Engineer: The target is a bacterial translation initiation inhibitor: MVVAGTTGSGDDIAAQTRDALRRIEIALGQAGATLADVVRTRIYVTDISRWREVGEVHAQAFGKIRPVTSMVEVTALIAPGLLVEIEADAYVGSAVADRNSGAGPKDPSPAGG

The starting nanobody, numbered sequentially along its chain, is: QVQLVESGGALVQPGGSLRLSCAASGFTDTIYAARWYRQAPGKEREWVAGMGYFSGSTSYEDSVKGRFTISRDDARNTVYLQMNSLKPEDTAVYYCNVTSGRSYWGQGTQVTVSS

Backbone model:
Amino acid sequence: MVVAGTTGSGDDIAAQTRDALRRIEIALGQAGATLADVVRTRIYVTDISRWREVGEVHAQAFGKIRPVTSMVEVTALIAPGLLVEIEADAYVGSAVADRNSGAGPKDPSPAGG
Amino acid sequence: QVQLVESGGALVQPGGSLRLSCAASGFTDTIYAARWYRQAPGKEREWVAGMGYFSGSTSYEDSVKGRFTISRDDARNTVYLQMNSLKPEDTAVYYCNVTSGRSYWGQGTQVTVSS
């Protein structure tokens, strides 16, 4: 499962990172997955000098999972005011889904859920 | 040892309310999600509600939206399902599922809605 580049709301890069990861968590949940299933993140920032602010929030979200992560600086993101964008790759293994037959919804709830 | 214990299931009349609890113990790793499922007699287990632990965001199966609320109390390591406006079709065994590296299941608690 691939979560497309996700941005978040917020006044600073840490707040935007937190909200982007919140939106990623929601998207994973709709597919019956969790942040524990994330194997890779790619992080695009407009100011790499602020990497610690991003990294601290990322560590809060993933804890011991420790996905393979790269962070790079870009000249700009698609809209003014955006400081960070995050892509996530998750592996929802057939063993996890089969072992817990109801680990996610069999028919995922519509997005309005 | 990881343990999940559901409680709060009861017999109630239509329109009534119940709060289910899922007490979690023995977790040494981060909890990433909690979910409630239910299984009515002769039916497959179905997802009811879920919550992501990073953001606290919640989601619900369409037939329970507006009536059921998933929540948690981190101090007590407990997940809740508040069920309002109960209907006979909500009759089922309710199961708690918690993901922390692996997924874990409780034993279930019986909810019966009958006039």

Where does it sit?

Analyst: Its CDR2 meets the target's helix from Arg18 to Ile26, while CDR1 lies against target residues Thr34 to Ala36 and Phe62 to Ile65. All structures and outcomes here are computed, not measured.

Engineer: The first swap is F54L, in CDR2. Phe54 packs against the target's Arg18, Leu21, Arg22, Leu35, Gln60 and Ala61.

Analyst: It is expected to reduce affinity. Leucine keeps only Leu21, Arg22 and Leu35, probably filling the hydrophobic patch less fully.

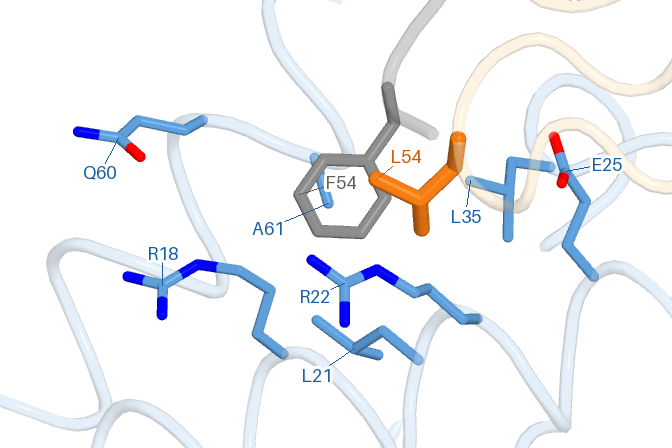
F54L near target Leu21, Arg22 and Leu35, with the old side chain gray, the new orange and target residues blue. Only one of the repeated predictions is pictured each time, with dashes for its possible hydrogen bonds; the description keeps to bonds found in a majority of the models.

Engineer: And Y32L with S55T? CDR1's Tyr32 contacts target Leu35, Ala36, Phe62 and Ile65; CDR2's Ser55 touches Arg22 and hydrogen-bonds to Glu25.

Analyst: Expect a large reduction in affinity. No reliable pose emerges, and either swap could be responsible.

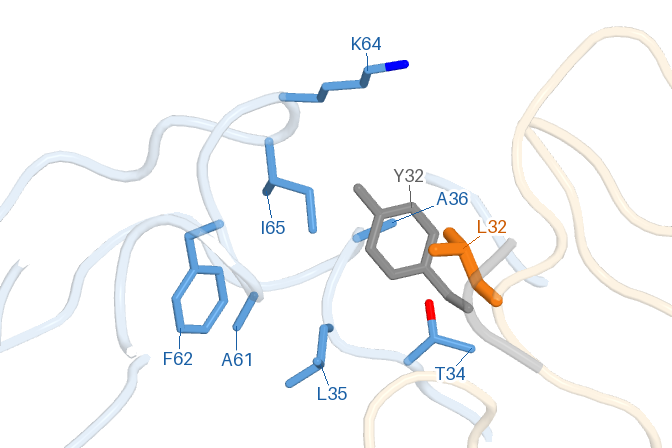
Y32L beside target Leu35, Phe62 and Ile65.

Engineer: What about S103A, in CDR3? The serine grazes target Asn100.

Analyst: Predicted affinity is essentially unchanged, so the baseline stays. Alanine makes no lasting contact, suggesting the serine contributes little.

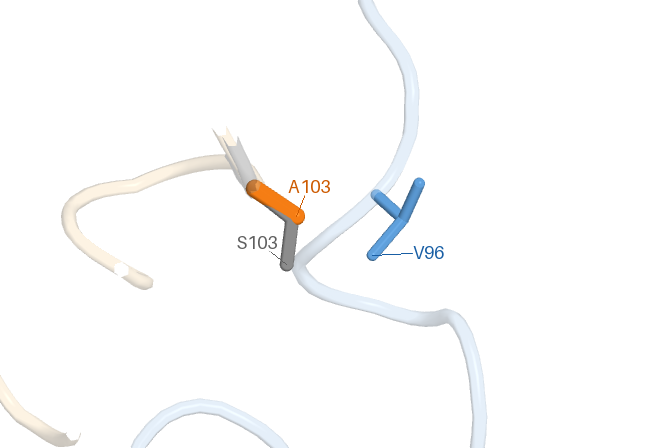
S103A near target Val96, with the old binder overlaid on the new pose.

Engineer: Take Y53K with F54R. Both old residues hydrogen-bond through their backbones to target Glu25, and Phe54 covers the hydrophobic patch.

Analyst: The pair is expected to reduce affinity sharply, with no dependable pose. Positive charge near target Arg18 and Arg22 may be unwelcome, though neither swap is isolated.

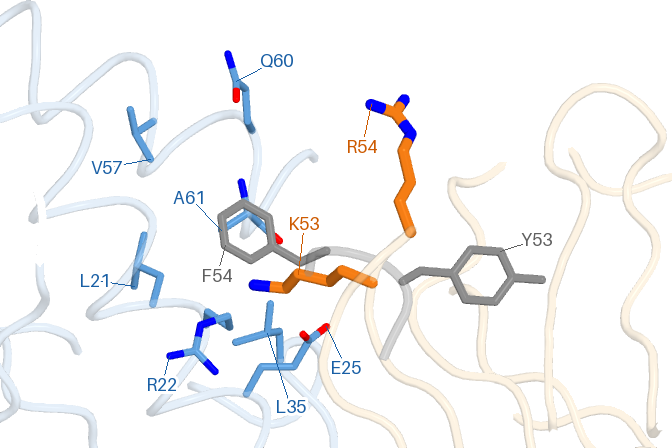
Y53K and F54R overlaid on the baseline pose, near target Leu21, Arg22 and Glu25.

Engineer: Y32R with F54N replaces both aromatics that flank target Leu35.

Analyst: Expected affinity falls steeply, and the placement becomes uncertain. Two polar replacements probably cover that nonpolar surface poorly.

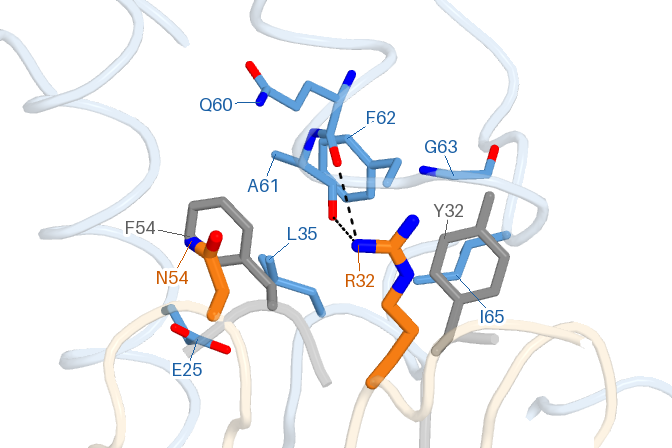
Y32R and F54N around target Leu35, Ala61 and Phe62.

Engineer: How about Y32S with R35E? Besides packing, Tyr32 hydrogen-bonds to the target's Phe62 backbone; our Arg35 does so to its Ala33 backbone.

Analyst: Those are expected to reduce affinity greatly. No pose is trustworthy; lost bulk, reversed charge or both could explain it.

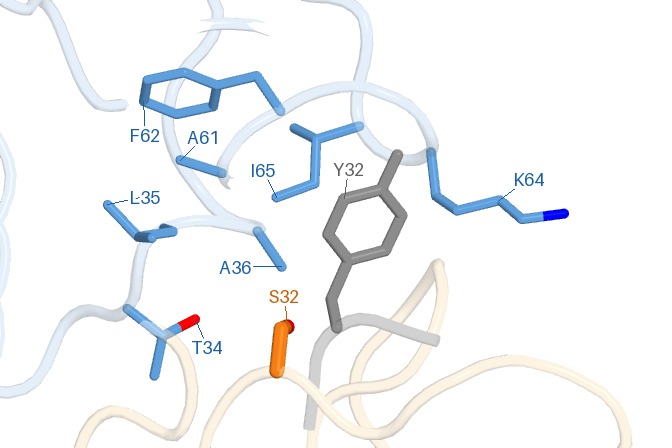
Y32S near target Leu35, Ala36 and Phe62.

Engineer: F54L returns, with S103D. We still have Phe54 on its patch and Ser103 skimming target Asn100.

Analyst: This is expected to enhance affinity, and becomes the baseline. Asp103 forms a salt bridge with target Arg99. Our Asp29 trades its salt bridge to target Lys64 for packing and a backbone hydrogen bond. Since F54L alone fares worse, the aspartate probably supplies the gain.

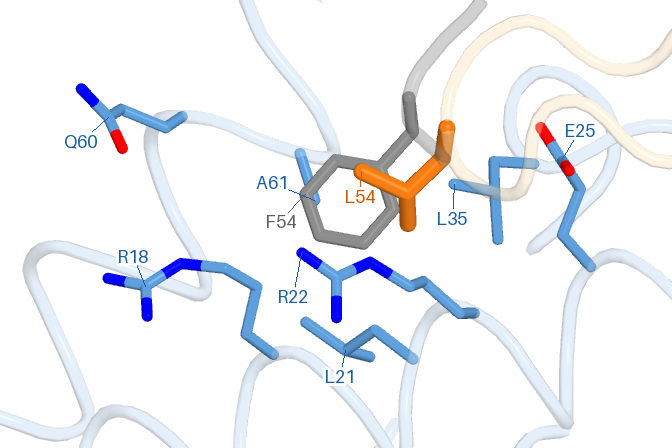
F54L among target Leu21, Arg22 and Leu35.

Engineer: Now Y32H alone, replacing the ring against target Leu35, Ala36, Phe62 and Ile65.

Analyst: Enhanced affinity is expected, so it carries forward. Histidine stops packing on Phe62 but hydrogen-bonds to the target backbone at both Ala61 and Phe62. As the pose adjusts, our Thr30 bonds to the target's Gln60 backbone. A compact polar ring seems to combine packing and hydrogen bonding well here.

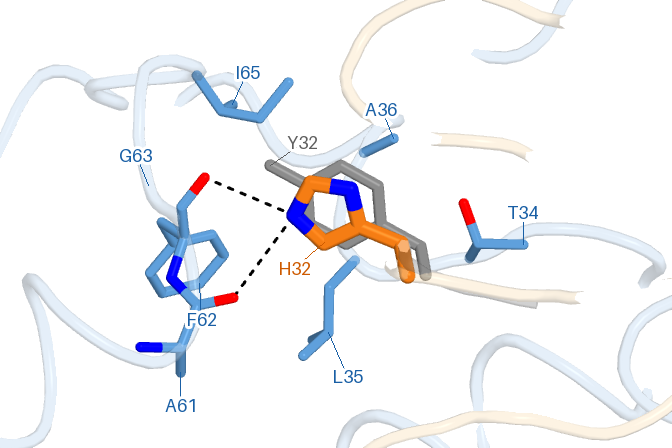
Y32H beside target Leu35, Ala61 and Phe62.

Engineer: Next, A33L with R35I, in CDR1. Our Ala33 rests on target Thr34, and our Arg35 now on target Ala103.

Analyst: A large drop in affinity is predicted, without a convincing pose. Crowding or losing the arginine might explain it.

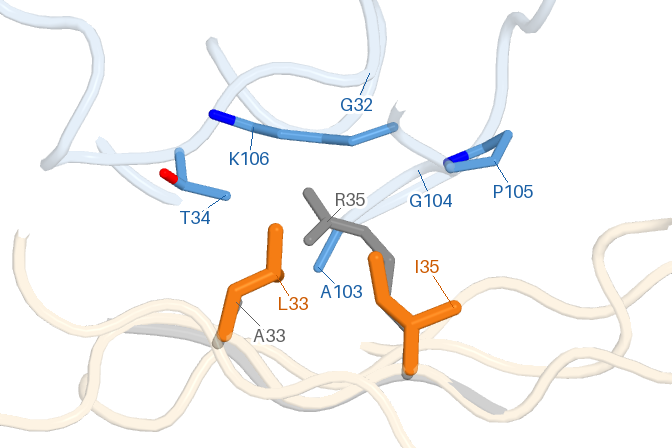
A33L and R35I overlaid on the baseline pose, near target Thr34 and Ala103.

Engineer: What of G52L with G56D? Both CDR2 glycines brush target Glu25, and Gly52 also target Ala103.

Analyst: Together they are expected to enhance affinity, and both join the baseline. Leu52 packs against Glu25, while Asp56 has no stable partner. Leucine may fill a gap, but some contacts elsewhere disappear, and neither swap can take sole credit.

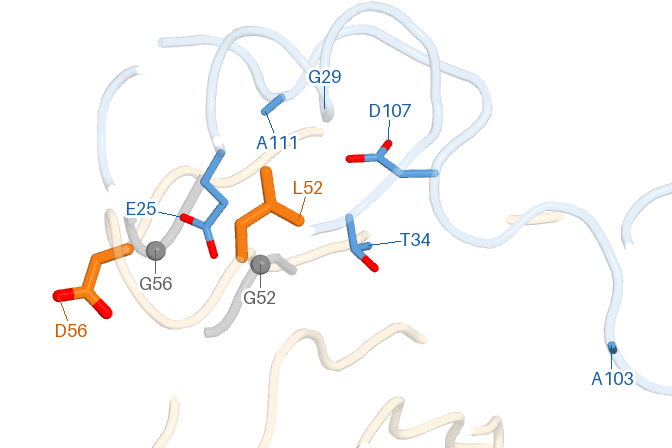
G52L and G56D near target Glu25, Gly29 and Thr34.

Engineer: Consider S55E with T58M. Ser55 hydrogen-bonds to target Glu25 and touches Ile26; our Thr58 has no consistent contact.

Analyst: They are expected to reduce affinity severely, leaving the pose unresolved. Glutamate could repel Glu25, although methionine may contribute.

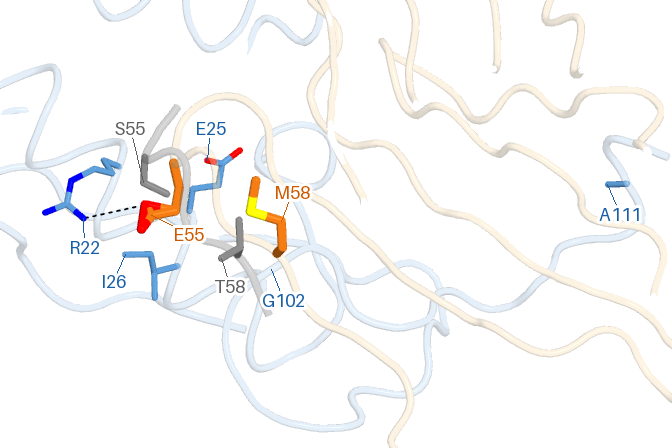
S55E and T58M with target Arg22, Glu25 and Ile26.

Engineer: And D29I, in CDR1? Asp29 packs against target Gly63 and Lys64, hydrogen-bonding to the latter's backbone.

Analyst: That one swap is expected to reduce affinity greatly. Isoleucine keeps only the Lys64 packing, and our His32 loses its bond to target Phe62. The aspartate probably helps position CDR1.

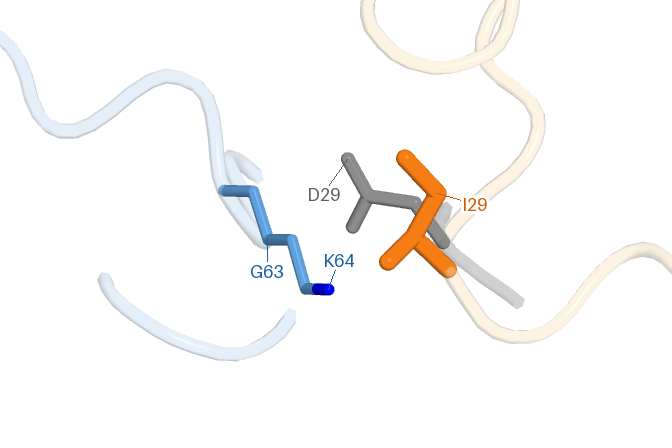
D29I beside target Gly63 and Lys64.

Engineer: What about L54Q with S57R? Leu54 sits on target Leu21, Arg22 and Leu35; our Ser57 just reaches target Ile26.

Analyst: Affinity is expected to fall substantially. Gln54 adds target Glu25 and Ala61 but loses Leu21, while Arg57 packs on Ile26. The new contacts may not repay putting an amide on a hydrophobic patch, though arginine could share the blame.

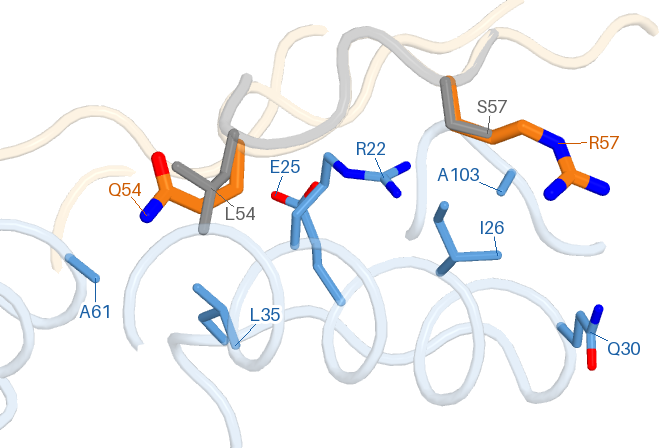
L54Q and S57R near target Arg22, Ile26 and Leu35.

Engineer: Then L52I with G101P. Leu52 leans on target Glu25; CDR3's Gly101 lightly touches target Ala36 and Ile65.

Analyst: The prediction is a major reduction in affinity, with no settled pose. Isoleucine's branching or proline's rigidity could distort a loop.

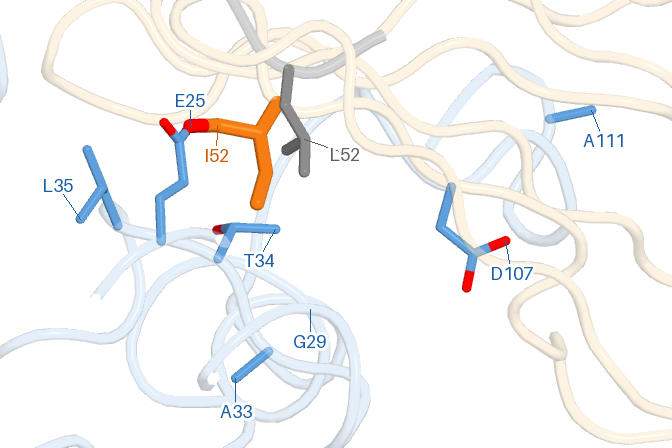
L52I near target Glu25, Gly29 and Thr34.

Engineer: How does T30D with L54F fare? Thr30 bonds to the target's Gln60 backbone, and Leu54 occupies the hydrophobic patch.

Analyst: This combination is expected to reduce affinity. Phe54 regains its broader packing and Asp30 forms a salt bridge with target Lys64, but our Asp29 loses its hold on Gly63 and Lys64. Given the first round, I suspect Asp30, though it isn't isolated.

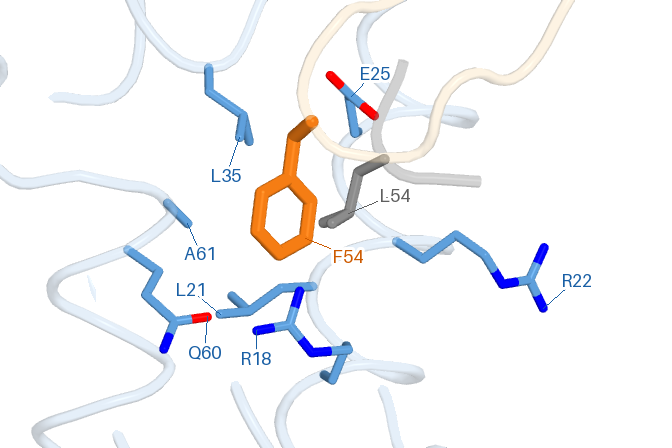
L54F among target Arg18, Leu21 and Ala61.

Engineer: And L52F, replacing the leucine against target Glu25?

Analyst: It is expected to reduce affinity sharply. The ring additionally reaches target Gly29 and Thr34, but our Tyr53 loses its backbone bond to Glu25. The extra bulk probably disturbs CDR2.

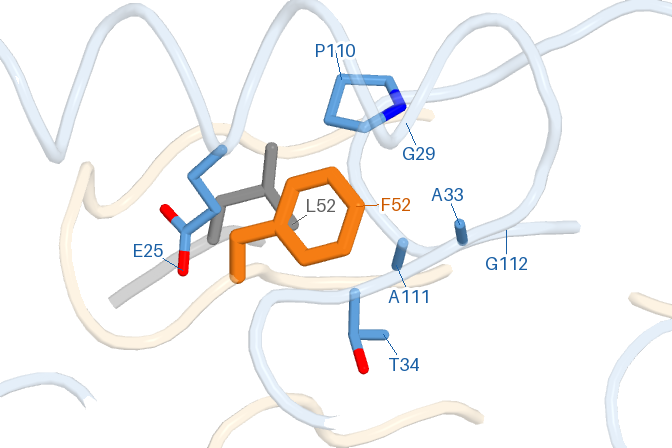
L52F near target Glu25, Gly29 and Thr34.

Engineer: Which design comes out best?

Analyst: The round ten baseline, carrying Y32H, G52L, F54L, G56D and S103D. Its modelled interface is confident, and its expected affinity is far above the start's: QVQLVESGGALVQPGGSLRLSCAASGFTDTIHAARWYRQAPGKEREWVAGMLYLSDSTSYEDSVKGRFTISRDDARNTVYLQMNSLKPEDTAVYYCNVTSGRDYWGQGTQVTVSS

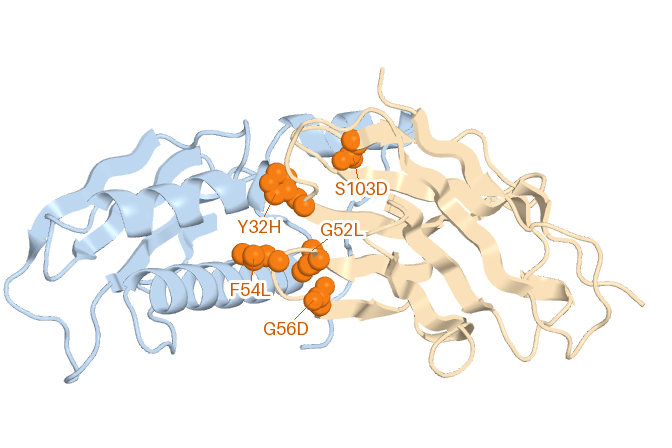
The final complex, with the target pale blue, the binder pale orange and changed side chains as orange spheres.

Engineer: So what does this target want?

Analyst: In CDR1, the predictions favor Asp29 and Thr30 hydrogen-bonding to the target backbone, and a compact polar ring, His32, against target Leu35, Ala36 and Ile65. In CDR2, they favor leucine at 52, a hydrophobe at 54 over target Leu21 and Leu35, and small, polar Ser55, with positions 53 to 55 all bonding to target Glu25. In CDR3, they favor an acid at 103 facing target Arg99.

They argue against isoleucine at 29 and phenylalanine at 52. Less certainly, since these come from paired swaps, they discourage polar side chains at 54, ringless ones at 32, and replacing Ser55. Added contacts seem a poor trade when they cost backbone hydrogen bonds.